# Mutating a minibinder against an IclR helix-turn-helix protein

The target was an IclR helix-turn-helix domain-containing protein from Erythrobacter sanguineus. Its binding site ran along a helix with a hydrophobic face flanked by charged residues.

Target sequence: MRFRPLSYTFRTITRQRSGHHWESMMQRTKVKSASRTLEVLELFMEERRPLRLNEIYKALGYPQSSATNLLKSMLVMGYLNYNRANMTYLPTMRVSALGNWLPQAIYREGGLISLVCPPSAPMAQI

Starting minibinder, 64 residues: SDDEEIAREQEELLGRIARLIARLIREIPEAIERGDSPEMVQFLTALLGAAIALYQQVLRDYLQ

All structures and effects on binding were computed with a model, not measured.

The binder laid two helices across the target's Leu38, Leu41, Phe44 and Met45, with salt bridges to Arg28, Glu39 and Glu42. Each mutant was made from, and compared with, the reference, meaning the best design so far.

## 1. L47F/L54F

Predicted affinity was much lower with L47F/L54F, and the starting design remained the reference. In binder helix 2, Leu47 had rested against the target's Leu41 and Met45; Phe47 kept Leu41 but traded Met45 for Leu38, Glu42 and Val95. Phe54 added target Ala34 to its Leu38 contact. The binder shifted, and its Glu9 lost a salt bridge to target Arg28, suggesting that the added bulk fitted only at a cost elsewhere.

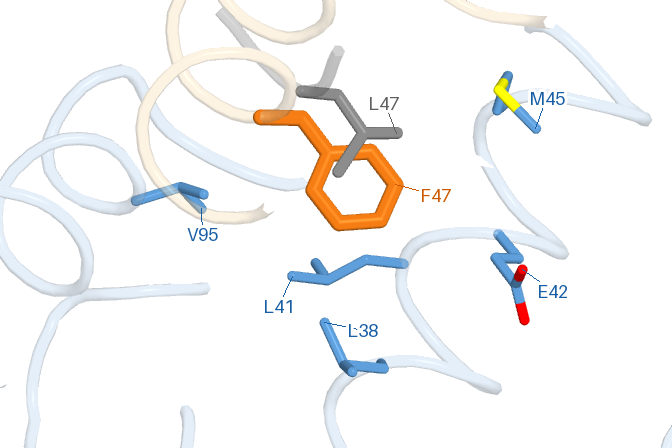
L47F, with the old side chain gray, the new one orange, and target Leu38, Leu41, Glu42, Met45 and Val95 blue. These views use one predicted model apiece and draw its polar contacts as dashes; the description keeps to bonds found in a majority of the models.

## 2. I17V/L47I

I17V/L47I was predicted to impair binding severely and was dropped. Val17, in helix 1, engaged target Leu38, which Ile17 had only grazed. Ile47 kept target Met45 but left Leu41 for Phe44 and Pro91, while binder Arg16 lost its salt bridge to target Glu39. Both new residues branch close to the backbone, and their shapes may have seated the helices less well.

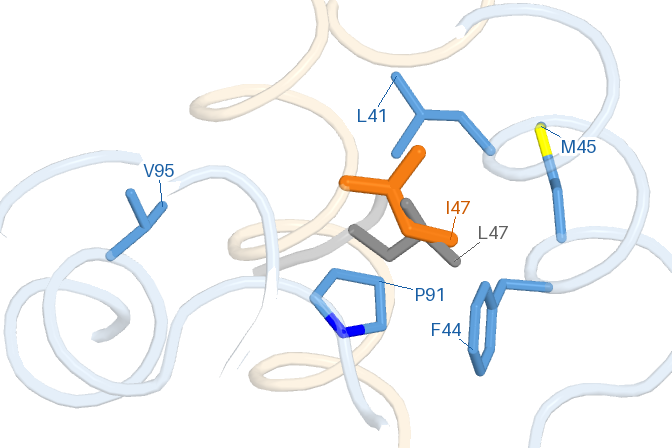
L47I beside target Leu41, Phe44, Met45, Pro91 and Val95.

## 3. R16N/Q64W

Computed binding went down sharply with R16N/Q64W. Arg16, in helix 1, had formed salt bridges with the target's Glu39 and Glu42, whereas the binder's terminal Gln64 had no lasting contact. The mutant could not be placed reliably and was discarded. Replacing a long, positive side chain with a short, neutral one is a plausible cause, although the tryptophan may have contributed.

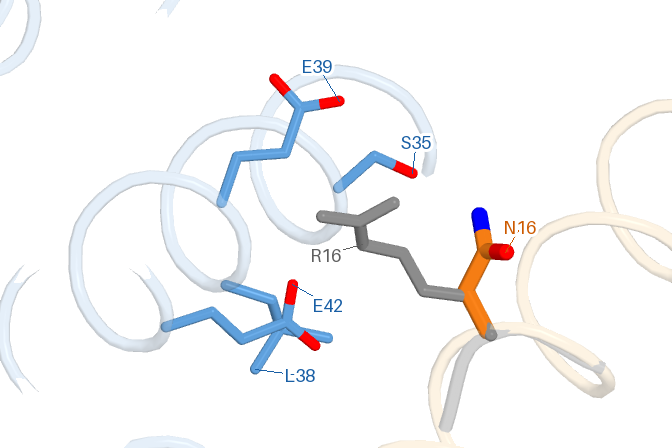
R16N overlaid on the earlier design's pose, with target Ser35, Leu38, Glu39 and Glu42.

## 4. D3E/R34A

Predicted binding was far weaker for D3E/R34A, so the reference stood. At the start of helix 1, Asp3 had brushed target Ser24; in a shifted pose, Glu3 also skimmed Arg17, Ser18 and Gly19. At the other end, Ala34 removed a positive charge near target Arg48 and made no stable contact. These contacts did not explain so large a loss.

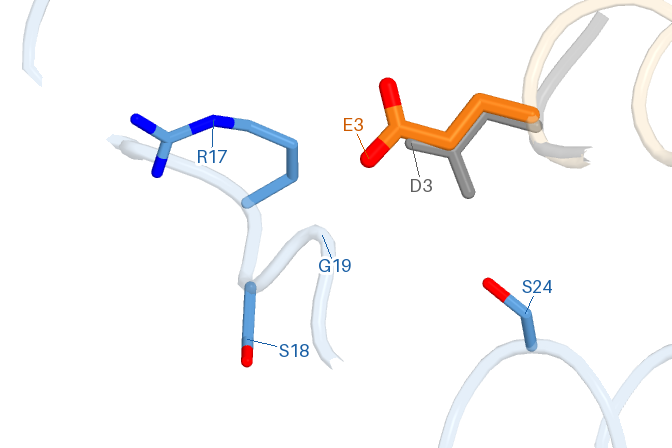
D3E near target Arg17, Ser18, Gly19 and Ser24, with the old binder overlaid on the new pose.

## 5. L24V

L24V was predicted to be very harmful and was not kept. Like leucine, valine at this helix 1 position touched target Met45, but the binder moved: its Asp3 gained a hydrogen bond to target Ser24, and its Ala46 lost target Met93. Leucine's extra reach may have set the spacing between the proteins.

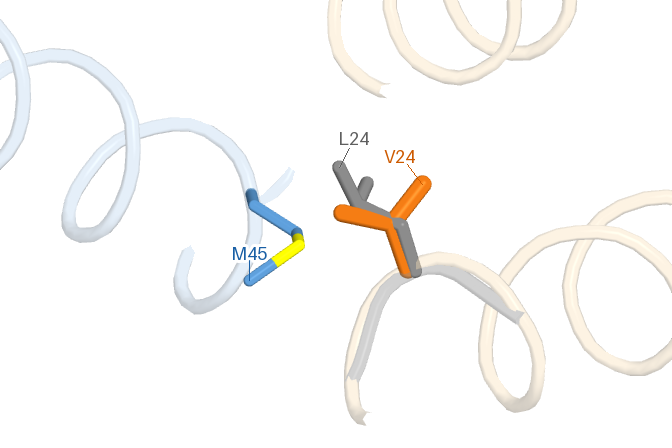
L24V beside target Met45, with the old binder overlaid on the new pose.

## 6. L20F/Q57E

Predicted affinity was higher with L20F/Q57E, which became the reference. In helix 1, Leu20 had contacted the target's Glu42 and Met45; Phe20 kept these and extended to Leu38 and Leu41. Position 57, in helix 2, merely exchanged glancing contacts with target Gly99 and Leu102 for Tyr79 and Arg94. The pose shifted, costing binder Arg16 its salt bridge to target Glu39. Fuller coverage of the hydrophobic face by the ring probably explained the gain, though neither mutation was tested alone.

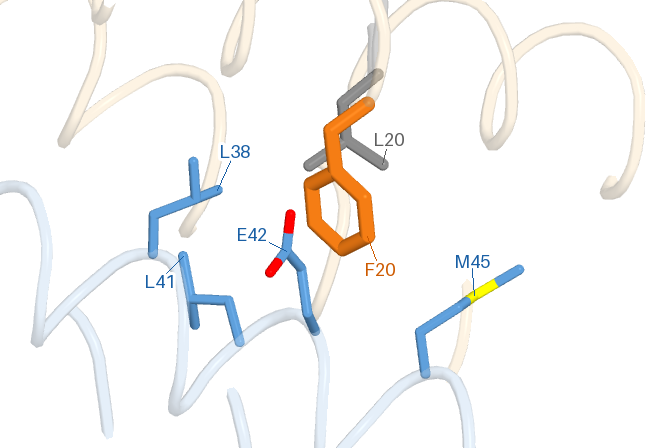
L20F among target Leu38, Leu41, Glu42 and Met45, with the old binder overlaid on the new pose.

## 7. F20M/Y62H

With F20M/Y62H, computed binding went down, and neither mutation was retained. Met20 still reached the target's Leu38, Glu42 and Met45 but lost Leu41. Position 62, late in helix 2, had no consistent partner before or after. A flexible methionine may have filled the hydrophobic patch less completely than a flat ring.

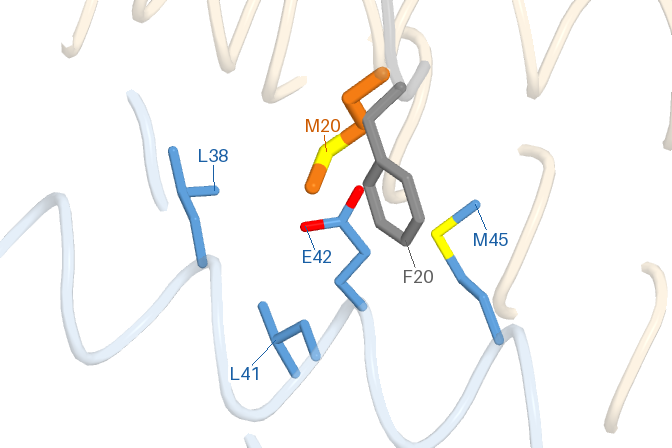
F20M with target Leu38, Leu41, Glu42 and Met45.

## 8. L47K

L47K made predicted binding much weaker and was rejected. In the reference, Leu47 sat among the target's Leu41, Phe44, Met45 and Pro91; with lysine, no dependable arrangement emerged. Burying a charge in these nonpolar surroundings would likely strip away its water without supplying a partner.

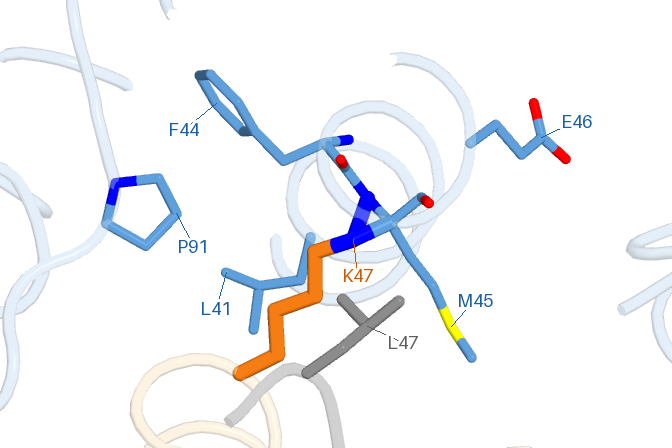
L47K with target Leu41, Phe44, Met45, Glu46 and Pro91.

## 9. F20W/L44R

F20W/L44R was predicted to impair binding, leaving the reference in place. Trp20, despite its size, lost target Leu38. In helix 2, Leu44 had touched target Met45, whereas Arg44 brought a positive charge close to target Arg48. Binder Glu27 also lost its salt bridge to that arginine. Repulsion, a poorly fitting ring or both could have been responsible.

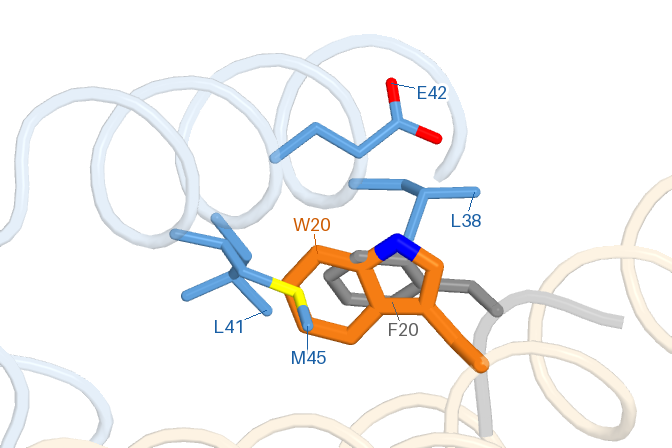
F20W against target Leu38, Leu41, Glu42 and Met45.

## 10. E5Y/F43D

Predicted affinity was far lower for E5Y/F43D, which was set aside. In helix 1, Glu5's salt bridge to target Arg28 gave way to a faint tyrosine contact. In helix 2, Phe43 had nestled among the target's Phe44, Arg48, Arg49 and Pro91, but Asp43 met only Leu90. Either the lost charge pair or the lost aromatic surface could have mattered.

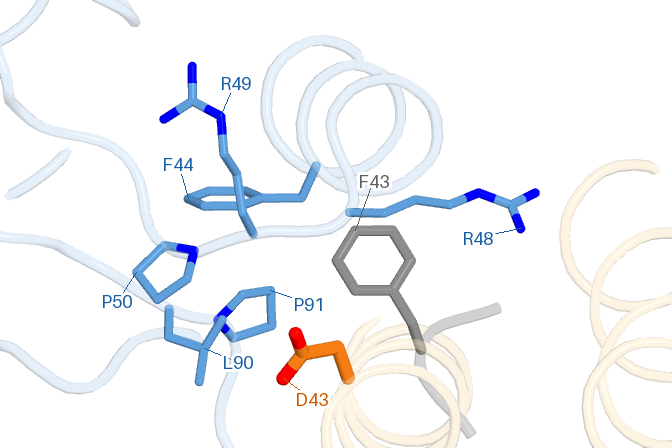
F43D with target Phe44, Arg48, Arg49, Pro50, Leu90 and Pro91.

## 11. E12R/L44D

Computed binding went up with E12R/L44D, and both mutations entered the reference. Position 12, in helix 1, had no stable target contact in either form. Asp44 replaced leucine's contact with target Met45 with a salt bridge to Arg48. The binder also shifted, moving its Arg23 away from that arginine and bringing its Ile25 and Ile52 against target Ile106 and Trp101, respectively. Together with mutant 9, this suggested a preference for negative charge near Arg48, although neither mutant isolated position 44.

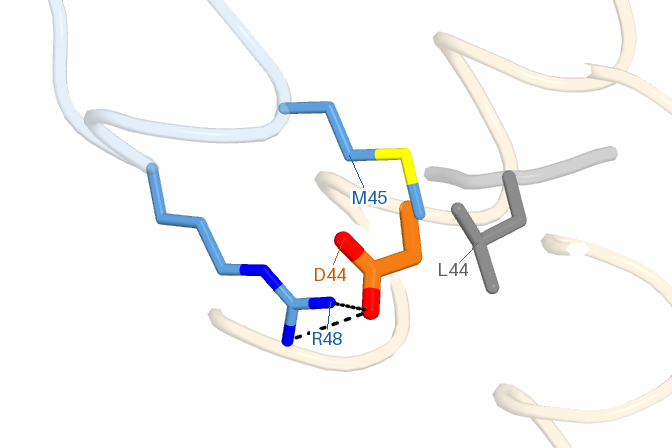
L44D beside target Met45 and Arg48.

## 12. L13P/F20L

L13P/F20L was predicted to be strongly harmful and went no further. Leu13 had lain against the target's Ala34 and Ser35, and Phe20 had spanned the patch from Leu38 to Met45. The mutant's placement was too uncertain to assign contacts. Proline lacks the backbone hydrogen-bond donor a helix needs and may have distorted helix 1, while Leu20 gave up the ring.

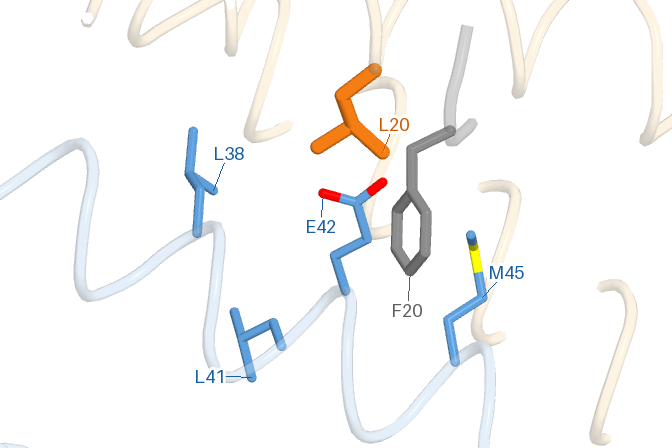
F20L with target Leu38, Leu41, Glu42 and Met45.

## 13. L13Y/D44E

For L13Y/D44E, predicted binding was much weaker, so the reference held. Glu44 preserved the salt bridge to target Arg48, while Tyr13 kept target Ser35 but lost Ala34. Along helix 1, Glu5, Ile6 and Arg16 lost interactions with target Arg28, Ser24 and Ser35, respectively. The bulky tyrosine may have pried this stretch away, though the longer acid could also have contributed.

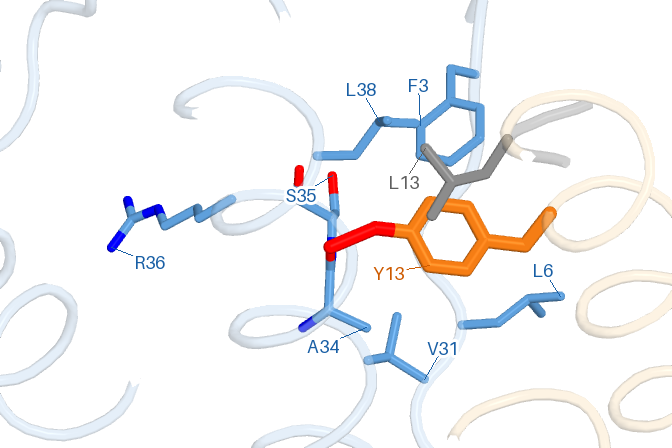
L13Y amid target residues including Val31, Ala34, Ser35, Arg36 and Leu38.

## 14. L13M

L13M was predicted to be harmless but offered no clear gain, so Leu13 stayed. Methionine retained the target's Ala34 and Ser35 and added Leu38. Meanwhile, binder Gln10, Ile17 and Ile25 lost target Val31, Leu38 and Ile106, respectively. The position seemed to tolerate a flexible nonpolar chain of similar size, with gains and losses perhaps cancelling.

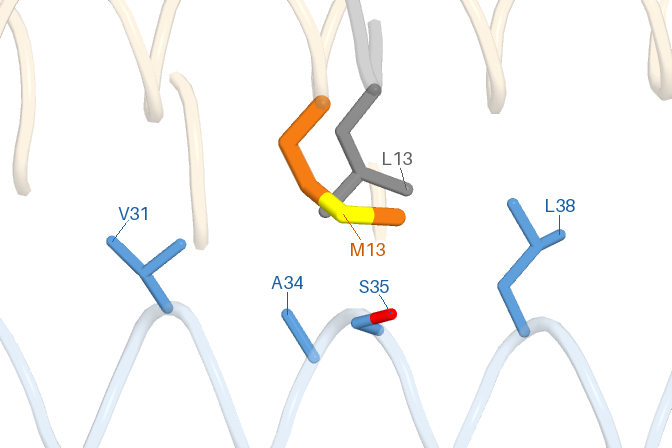
L13M beside target Val31, Ala34, Ser35 and Leu38.

## 15. E27R/Y55W

Predicted affinity was about the same with E27R/Y55W, and the reference was unchanged. In helix 1, Arg27 gave up glutamate's salt bridge to target Arg48. It lay against that arginine despite their like charges, and against target Met45, whose backbone it hydrogen-bonded. In helix 2, Trp55 contacted target Val116 where tyrosine had met Leu115. The new contacts, including a salt bridge from binder Asp36 to Arg48, may have offset the charge reversal.

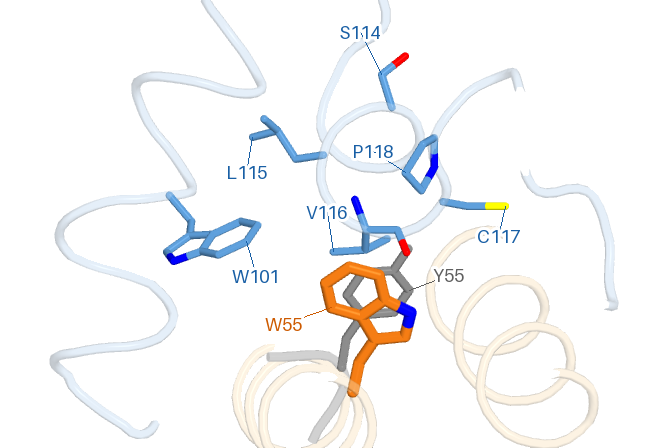
Y55W near target residues including Trp101, Leu115 and Val116.

## 16. R16P

Computed binding went down steeply with R16P, which was discarded. Arg16 had hydrogen-bonded to target Ser35 and leaned on Leu38; the mutant had no reliable binding geometry. Proline probably disturbed the middle of helix 1 as well as removing those interactions. The asparagine in mutant 3 was likewise consistent with a need for arginine here.

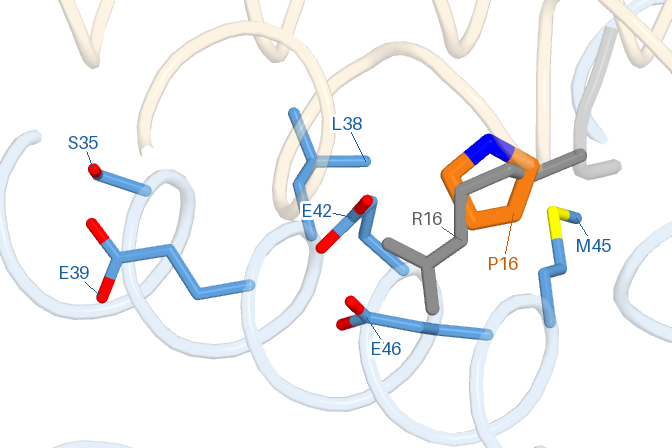
R16P with target residues including Ser35, Leu38, Glu39 and Glu42.

## 17. F43Y

F43Y was predicted to improve binding and became the reference. Tyr43 kept the ring's contacts with the target's Phe44, Arg48, Arg49 and Pro91, added Leu90, and hydrogen-bonded to the backbone of Phe44 and Arg49. Binder Ile25 lost target Ile106 as the pose adjusted. The gain belonged to this single mutation, most likely because its hydroxyl added polar anchoring without sacrificing aromatic packing.

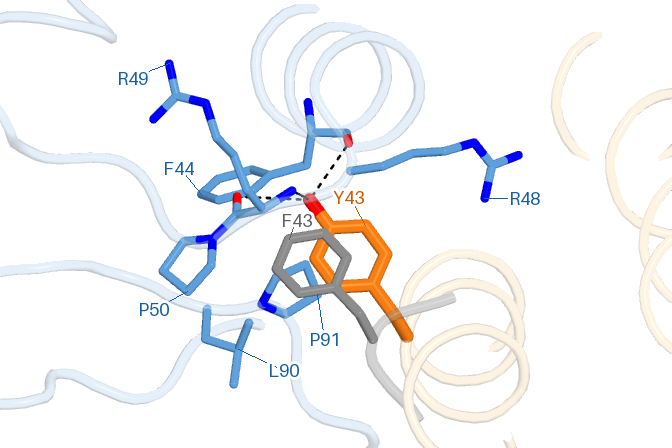
F43Y among target Phe44, Arg48, Arg49, Pro50, Leu90 and Pro91.

## What the predictions favored

Mutant 17 was the best design overall. It carried E12R/L20F/F43Y/L44D/Q57E, and its predicted binding was far stronger than the starting design's, with a confidently modelled interface.

Final sequence: SDDEEIAREQERLLGRIARFIARLIREIPEAIERGDSPEMVQYDTALLGAAIALYQEVLRDYLQ

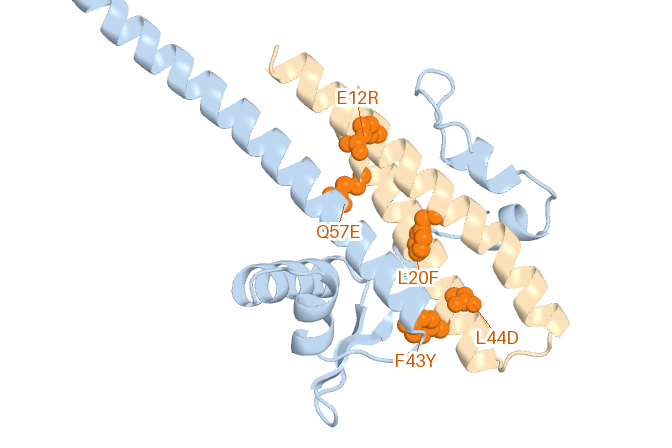
The whole final complex, with the target pale blue, the binder pale orange and side chains that differ from the start as orange spheres.

The predictions favored a closely fitted hydrophobic core over the target's Leu38, Leu41, Phe44 and Met45. On the binder, that meant phenylalanine at 20 and leucine at 24 and 47, extended by Leu54 and by leucine or methionine at 13. Position 43 did best with tyrosine, which could both cover nonpolar surface and hydrogen-bond to the target's backbone.

Around that core, the favored design matched the target's charges: binder Asp2 and Glu5 faced Arg28, Arg16 faced Glu39, Asp61 faced Lys30, and Glu27 and Asp44 faced Arg48, although Glu27 appeared replaceable. Binder Arg12 and Glu57 were carried along without evidence of a benefit of their own.

The clearest things to avoid were lysine at 47, a shorter side chain at 24 and proline within helix 1. With less certainty, since they came paired with other mutations, the predictions also disfavored rings at 13, 47 and 54, isoleucine at 47, a smaller or larger residue than phenylalanine at 20, aspartate at 43 and positive charge at 44.